Q: The target is a bacterial methylated-DNA--[protein]-cysteine S-methyltransferase.

Target sequence: MTTFDKVYAAVRLIPRGSVATYGQIAAAIGNKRLARVVGYALHVNPEPGVIPCHRVVKRDGEVSSAFAFGGANRQVELLKAEGVGFLDDSHADMKHCCVCALPLILEE

Starting minibinder sequence: QMSREIKRFIAKVMERMFDYAEAHGMERTFPRFFGKLVAMEAAGIPLTRASLLRMERDLPAEN

Co-folded model of the target and the binder:
């Protein structure tokens, strides 16, 4: 699996109604220093809506202004439709909706 | 509006450029290529197979 394929595999593990951080995805693909690479892969997500990139947020729950598939407002809409609570217009309630951990993507 | 096929092609080109840059220690190559892609999107310039391959070919390796 390529690095981008590992990112997509990890993102697919985030349940509906939950979120994960870029750092949690980077850790799941074996290297927490790859959070920027996670952002690159999500920007070019080949199957938006199928690979649930909208479930990835910043460490403090902030949605991405650079969310490629409709901007920050669309990311908030998608998360709210899935039952994710928000503390304000742009920050998901991480205390209640952030996954505890993601399993390591075991390939190679 | 991009087709699923073009989206998959874009992802493959990005993966290829990223893997090449990482294998060769080229820290500035992939961010520069990604920045060009984002600039084309912002300007409304169509992302086609030909334009993506040209971007990949034209981006010089950096020492």
């Amino acid at each position: 699996m390529t690095t981008f394929d590992k990112v997509y595999a990890a993102v697919r593990l985030i349940p509906r109604g939950s979120v994960a951080t870029y750092g949690q995805i980077a850790a799941a693909i074996g290297n927490k220093r790859l959070a920027r690479v996670v952002g690159y892969a999500l920007h070019v997500n080949p199957e938006p809506g199928v690979i649930p990139c909208h479930r990835v947020v910043k460490r403090d729950g902030e949605v991405s202004s650079a969310f490629a598939f409709g901007g920050a407002n669309r990311q908030v809409e998608l998360l709210k439709a899935e039952g994710v609570g928000f503390l304000d217009d742009s920050h998901a309630d991480m205390k209640h909706c952030c996954v505890c951990a993601l399993p390591l993507i075991l390939e190679e | 509006q991009m087709s699923r096929e073009i989206k998959r092609f874009i992802a493959k080109v990005m993966e290829r450029m990223f893997d090449y840059a990482e294998a060769h220690g080229m820290e500035r190559t992939f961010p520069r290529f990604f920045g060009k892609l984002v600039a084309m999107e912002a300007a409304g310039i169509p992302l086609t197979r030909a334009s993506l391959l040209r971007m990949e070919r034209d981006l010089p390796a950096e020492n």

A: All structures and binding outcomes here come from computation, and none from measurement.

Q: The first step is p.Phe18Pro, in helix 1 of the binder, where Phe18 rests against the target's Thr3, Phe4 and Val37. What happens?

A: The calculation strongly disfavors it and yields no reliable bound arrangement. Proline removes the aromatic ring and lacks the backbone NH that a helix needs, so both packing and helix shape probably suffer. The starting design remains the incumbent, the best so far and the basis for the next step.

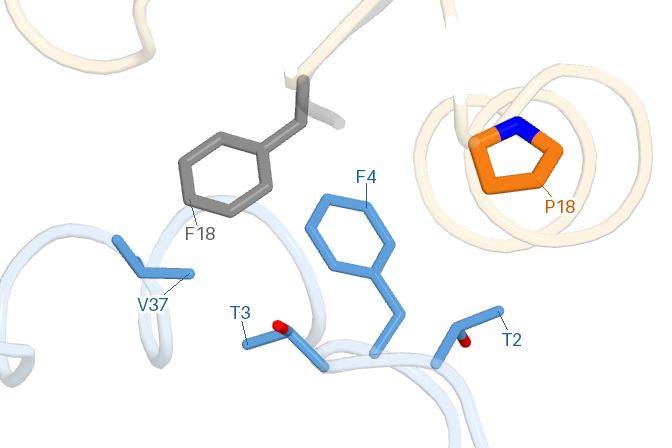
The p.Phe18Pro variant is laid onto the incumbent's pose near target Thr3, Phe4 and Val37, with the old side chain gray, the new one orange and target residues blue. Here and below, any dashes link polar atoms that lie close in one sampled model; the discussion ignores those that don't recur across predictions.

Q: Next, p.Glu15Val comes with p.Glu41Tyr. Binder Glu15, in helix 1, hydrogen-bonds to target Thr2, touches Thr2 and Phe4, and lies near the target's like-charged Asp5. Binder Glu41, in helix 2, hydrogen-bonds to target His43. How does the pair fare?

A: It brings a large predicted loss and is dropped. The model cannot place this variant with confidence. Both hydrogen-bonding carboxylates give way to side chains of quite different shape, but this step alone cannot apportion the blame.

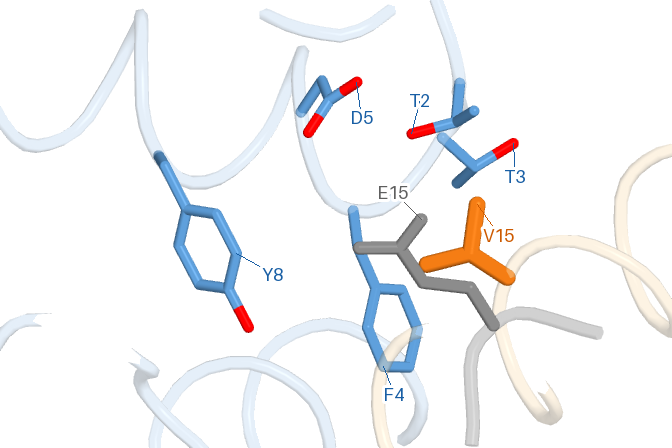
Substitution p.Glu15Val is shown beside target Thr2, Phe4 and Asp5.

Q: What about p.Arg8Val with p.Leu37Gly? Binder Arg8, in helix 1, forms a salt bridge with target Glu47, while binder Leu37, in helix 2, only grazes target His43.

A: Together they are predicted to destabilize the complex greatly, so neither is kept. No dependable pose emerges. Valine cannot form the salt bridge, and flexible glycine may loosen helix 2 and the binder's own packing; either could contribute.

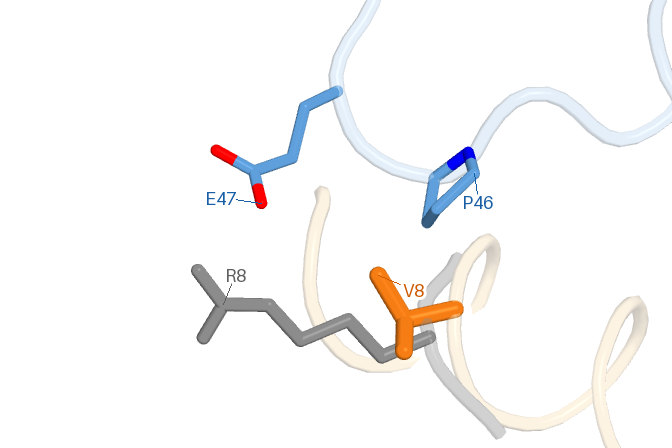
Substitution p.Arg8Val is overlaid on the incumbent's pose near target Pro46 and Glu47.

Q: And p.Glu41His alone, replacing the binder glutamate that hydrogen-bonds to target His43?

A: That is expected to reduce affinity, and Glu41 stays. The bound geometry is uncertain, but a shorter, mostly neutral imidazole is plausibly a poorer partner for the target histidine than a flexible carboxylate.

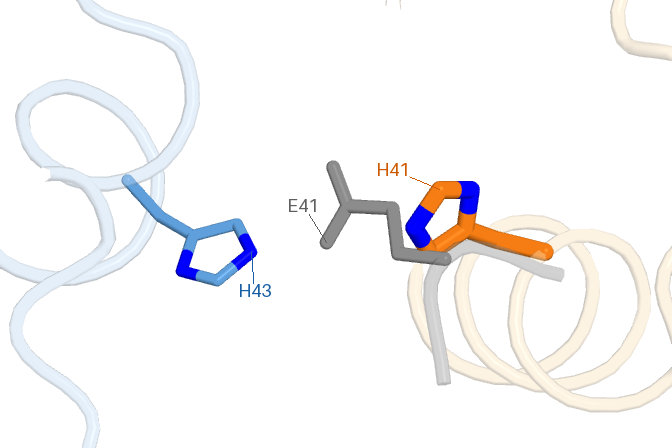
Substitution p.Glu41His appears with target His43.

Q: How does p.Glu15Val do by itself, at the binder position that meets target Thr2 and Phe4?

A: It is predicted to be deleterious and is set aside, again without a trustworthy pose. Valine branches right next to the backbone, which suits helices poorly and may fit awkwardly against the target. The loss is milder than when p.Glu41Tyr accompanies it, suggesting that the tyrosine does harm of its own in that pair.

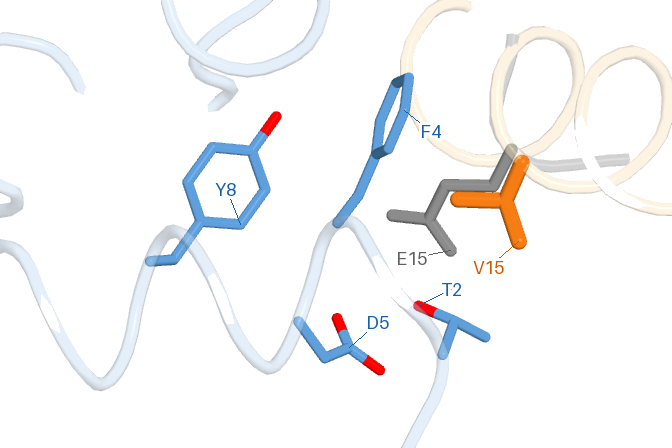
The lone p.Glu15Val substitution is superimposed on the incumbent's pose by target Thr2, Phe4, Asp5 and Tyr8.

Q: Binder Phe30, in helix 2, lies against target Tyr40. What does p.Phe30Ile do?

A: The calculation disfavors it, leaving the incumbent unchanged. Its new contacts cannot be read with confidence. Isoleucine is still hydrophobic, so the inference is that target Tyr40 is better matched by the reach and flat face of a ring.

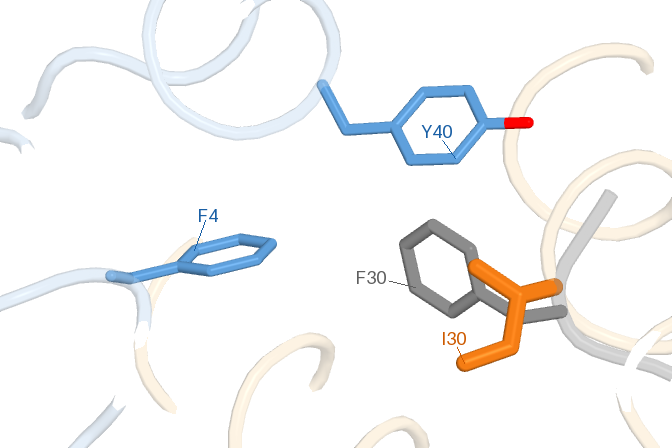
Substitution p.Phe30Ile is laid onto the incumbent's pose near target Phe4 and Tyr40.

Q: Then comes p.Phe18Tyr, which adds a hydroxyl to the binder ring touching target Thr3, Phe4 and Val37. What is the result?

A: It is a predicted gain, and this variant becomes the incumbent. Binder Tyr18 packs against target Val37, though Thr3 and Phe4 no longer show as steady partners. The contacts therefore do not explain the gain. Possibly a ring with a polar tip suits a partly exposed edge of the interface.

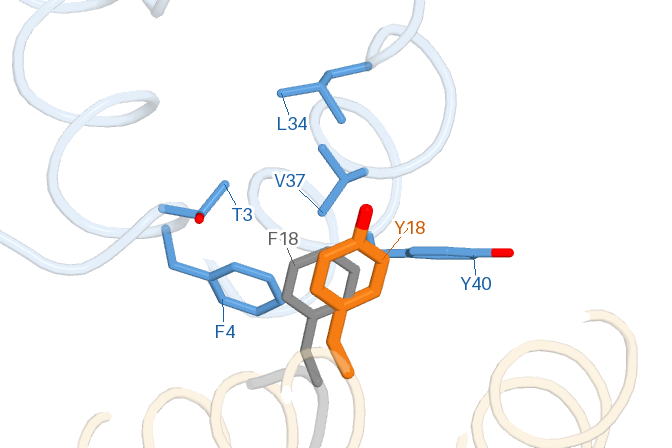
Substitution p.Phe18Tyr is shown among target Thr3, Phe4, Leu34, Val37 and Tyr40.

Q: With Tyr18 in the binder, its Glu15 still hydrogen-bonds to target Thr2 and touches Thr2 and Phe4. What follows from p.Glu15Leu?

A: Affinity is expected to fall sharply, so the substitution is discarded. The model settles on no convincing complex. Leucine is comfortable in helices, so its forked bulk may simply crowd target Thr2 and Phe4.

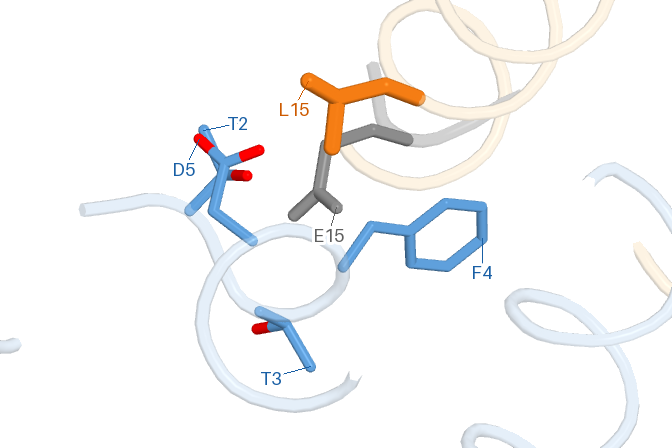
Substitution p.Glu15Leu sits beside target Thr2, Thr3, Phe4 and Asp5.

Q: Suppose p.Glu15Arg changes that same position, together with p.Phe34Ser in helix 2, where binder Phe34 leans on target Tyr40 and His43?

A: The combination is strongly disfavored by the calculation and goes no further. Its placement is unresolved. Arginine might complement target Asp5 in charge yet be too large for the spot, while serine gives up a broad aromatic contact. Their effects cannot be separated here.

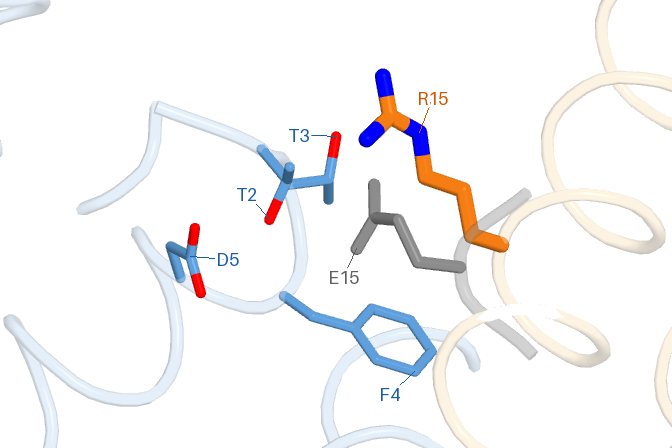
Substitution p.Glu15Arg is drawn with target Thr2, Thr3, Phe4 and Asp5.

Q: Binder Tyr18 contacts target Val37. How is p.Tyr18Leu judged?

A: As a large predicted loss, so Tyr18 is retained. There is no firm pose to inspect, but hydrophobic character alone seems insufficient. Leucine probably cannot cover the surface that phenylalanine or tyrosine reaches.

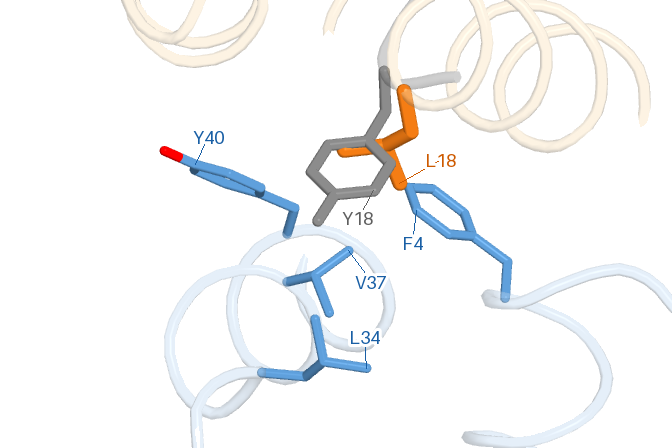
Substitution p.Tyr18Leu is overlaid on the incumbent's pose by target Phe4, Leu34, Val37 and Tyr40.

Q: The next step joins p.Glu27His and p.Phe30Ser. Binder Glu27 is in a loop with no lasting target contact, and binder Phe30 meets target Tyr40. What does the model say?

A: The pair is predicted to be highly deleterious, and the incumbent stands. No binding mode is well defined. Losing the ring at binder position 30 is a plausible cause, since isoleucine there is also disfavored, but an effect of the loop substitution cannot be excluded.

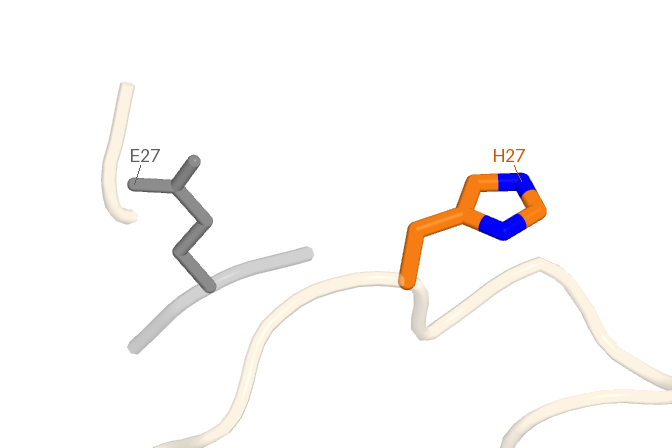
Substitution p.Glu27His is laid onto the incumbent's pose, with no target residue close enough to be drawn.

Q: What of p.Glu41Trp, at the binder's hydrogen bond to target His43?

A: It is predicted to destabilize the complex severely and is not adopted. The variant has no reliable placement. Tryptophan adds bulk and lacks the carboxylate's ability to accept hydrogen bonds. Taken with histidine and tyrosine, it suggests that this site prefers a slender acidic side chain to a ring.

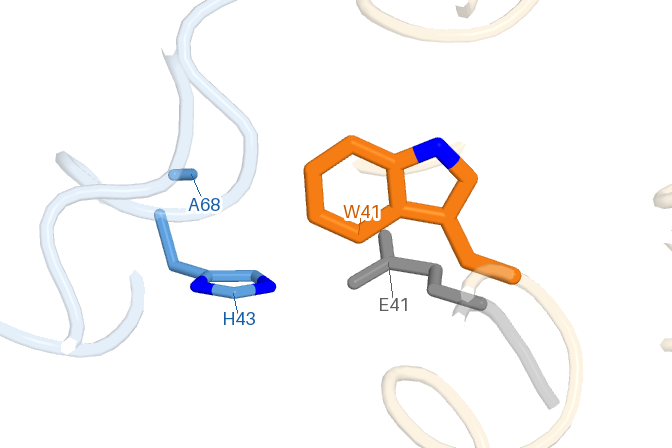
Substitution p.Glu41Trp is superimposed on the incumbent's pose near target His43 and Ala68.

Q: Binder Met14, in helix 1, makes only glancing contact with target Phe4 and Val44 in the incumbent. What happens with p.Met14Glu?

A: A large predicted loss follows, so Met14 stays. Although the new geometry is uncertain, glutamate would bring a charge to a hydrophobic patch, probably shedding water with no partner to compensate. Light contact need not mean that a position is free to vary.

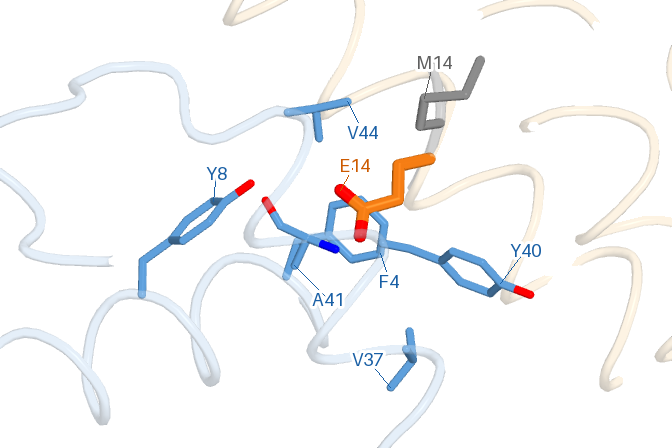
Substitution p.Met14Glu is placed on the incumbent's pose among target Phe4, Val37, Tyr40 and Val44.

Q: One helical turn away, binder Ala11 brushes target Phe4, Tyr8 and Val44. How about p.Ala11Glu?

A: The calculation disfavors it heavily, and Ala11 is kept. No credible complex comes out. Alanine likely lets helix 1 approach the target closely, whereas glutamate needs both more room and a more polar setting.

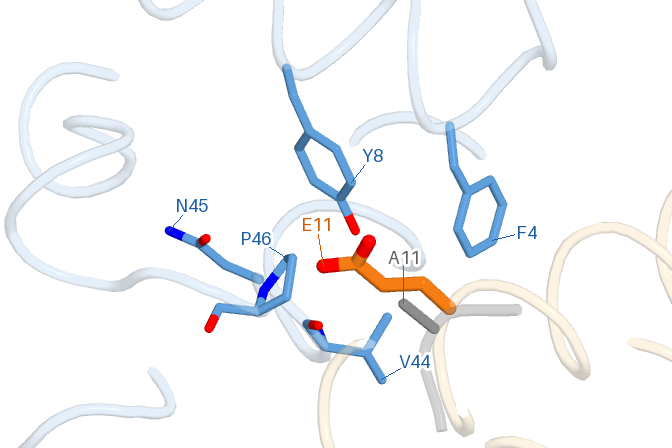
Substitution p.Ala11Glu is overlaid on the incumbent's pose beside target Phe4, Tyr8, Val44 and Pro46.

Q: Binder Arg8 currently rests on target Pro46 and forms a salt bridge with target Glu47. What does p.Arg8Leu change?

A: It is predicted to be about neutral, so the incumbent keeps Arg8. Leucine preserves the contact with target Pro46, and binder Arg4 takes up a salt bridge with Glu47, which may offset the one lost. This hints that the earlier loss with p.Arg8Val and p.Leu37Gly involves more than a missing charge.

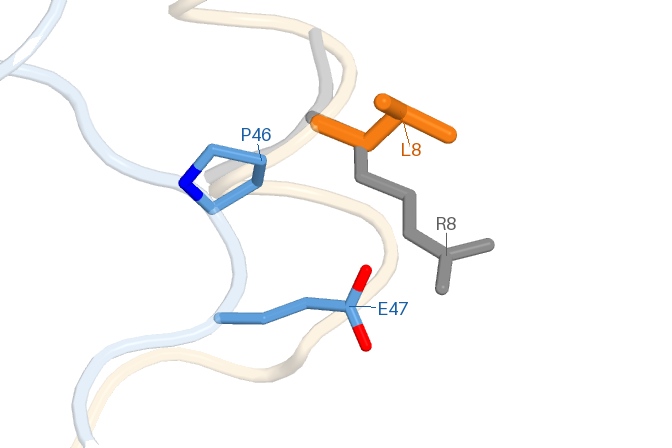
Substitution p.Arg8Leu is shown next to target Pro46 and Glu47.

Q: And p.Phe34Tyr, on the binder ring that lies against target Tyr40 and His43?

A: It is expected to reduce affinity and is left behind. Binder Tyr34 touches the same residues, and packing even appears between binder Met14 and target Val44, and between binder Glu41 and target His43. These contacts do not account for the loss. One possibility is that the hydroxyl is partly buried without a hydrogen-bond partner.

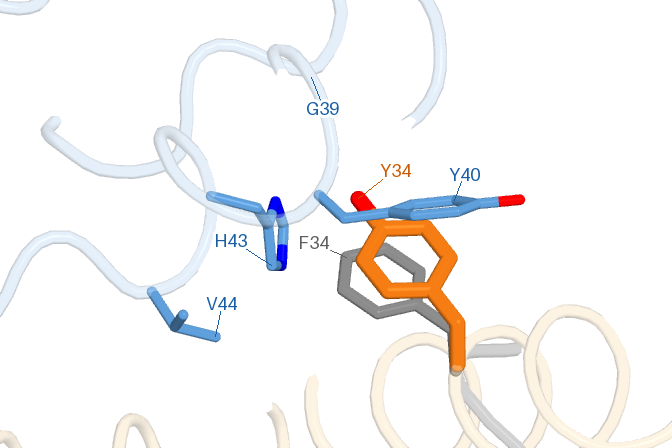
Substitution p.Phe34Tyr appears with target Gly39, Tyr40, His43 and Val44.

Q: Now p.Glu15Ala shortens the binder side chain that hydrogen-bonds to target Thr2 and touches Thr2 and Phe4. How does it fare?

A: It gives a large predicted gain and joins Tyr18 in the new incumbent. Binder Ala15 still packs against target Thr2 and Phe4, without the hydrogen bond. Binder Asp19 now touches target Thr2 and hydrogen-bonds to the backbone of Thr3, and binder Met14 settles on target Val44, while binder Lys7 leaves target Pro46.

A small, helix-friendly residue probably lets helix 1 seat more closely, which valine and leucine would not allow. Removing negative charge near target Asp5 may help, but cannot be the whole reason, since those two remove it as well.

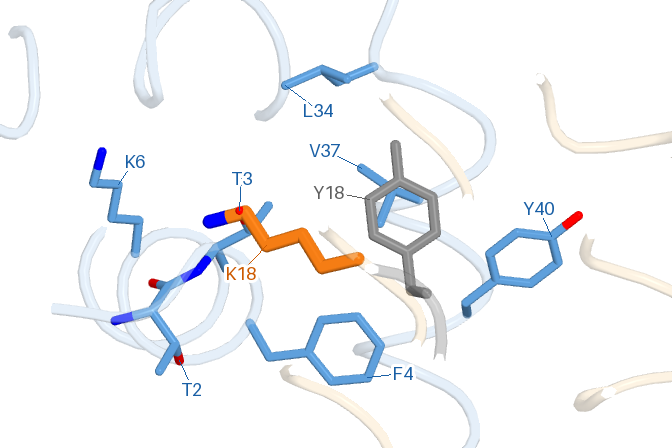
Substitution p.Tyr18Lys is laid onto the earlier design's pose near target Thr3, Phe4, Lys6 and Val37.

Q: One step belongs just before p.Glu15Ala, on the incumbent that still carries Glu15: p.Tyr18Lys, replacing the binder ring that touches target Val37. How do the two compare against that design?

A: The lysine is predicted to be strongly deleterious and is not carried forward. It leaves no clear pose, and a flexible, charged chain is probably a poor substitute for a ring on this largely hydrophobic surface. It is p.Glu15Ala, with binder Tyr18 intact, that supplies the incumbent.

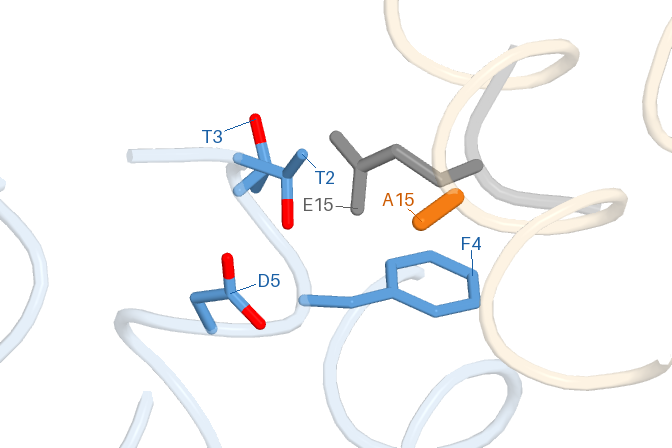
Substitution p.Glu15Ala is shown beside target Thr2, Thr3, Phe4 and Asp5.

Q: On that incumbent, p.Lys7Arg is paired with p.Ile10Arg, both in helix 1. Binder Lys7 touches target Pro48, and binder Ile10 touches target Val44. What is the outcome?

A: The pair is predicted to stabilize the complex, and both are kept. Binder Arg7 hydrogen-bonds to the backbone of target Pro46 and lies along Pro46 and Pro48. Binder Arg10 maintains contact with target Val44 and hydrogen-bonds to the backbone of His43. Packing is lost between binder Tyr18 and target Tyr40, and between binder Glu41 and target His43. Arginine plausibly suits this region because its stem can pack while its tip reaches backbone carbonyls, though neither substitution can be credited alone.

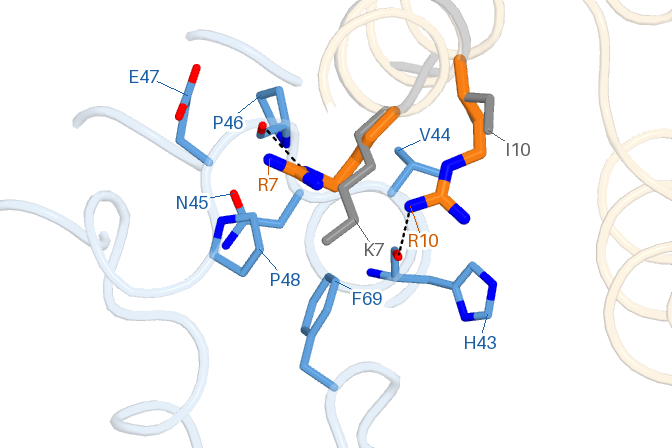
Substitutions p.Lys7Arg and p.Ile10Arg are shown with target His43, Val44, Pro46 and Pro48.

Q: Which design ranks best overall?

A: The one carrying p.Lys7Arg, p.Ile10Arg, p.Glu15Ala and p.Phe18Tyr. The calculation favors it greatly over the start and models its interface with confidence.

Its sequence: QMSREIRRFRAKVMARMYDYAEAHGMERTFPRFFGKLVAMEAAGIPLTRASLLRMERDLPAEN

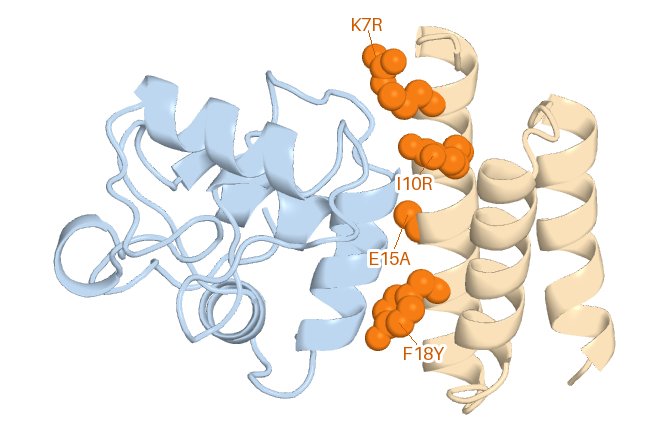
The whole final complex has the target in pale blue and the binder in pale orange, with side chains that differ from the start as orange spheres.

Q: What does this target want from a binder?

A: Along binder helix 1, the predictions favor small residues at positions 11 and 15, hydrophobic Met14 against target Val44, and an aromatic ring at 18, preferably tyrosine, over target Thr3, Phe4 and Val37. Polar contacts flank this core. Binder Asp19 hydrogen-bonds to target Thr3, the arginines at 7 and 10 together reach the target's backbone, and those at 4 and 8 pair with target Glu47, although leucine is tolerated at 8.

On helix 2, they favor phenylalanines at 30 and 34 against target Tyr40, with binder Phe34, Val38 and the hydrogen-bonding Glu41 gathered around target His43. They disfavor negative charge at binder positions 11 and 14, branched side chains at 15, loss of the rings at 18 and 30, an added hydroxyl at 34, and rings in place of Glu41.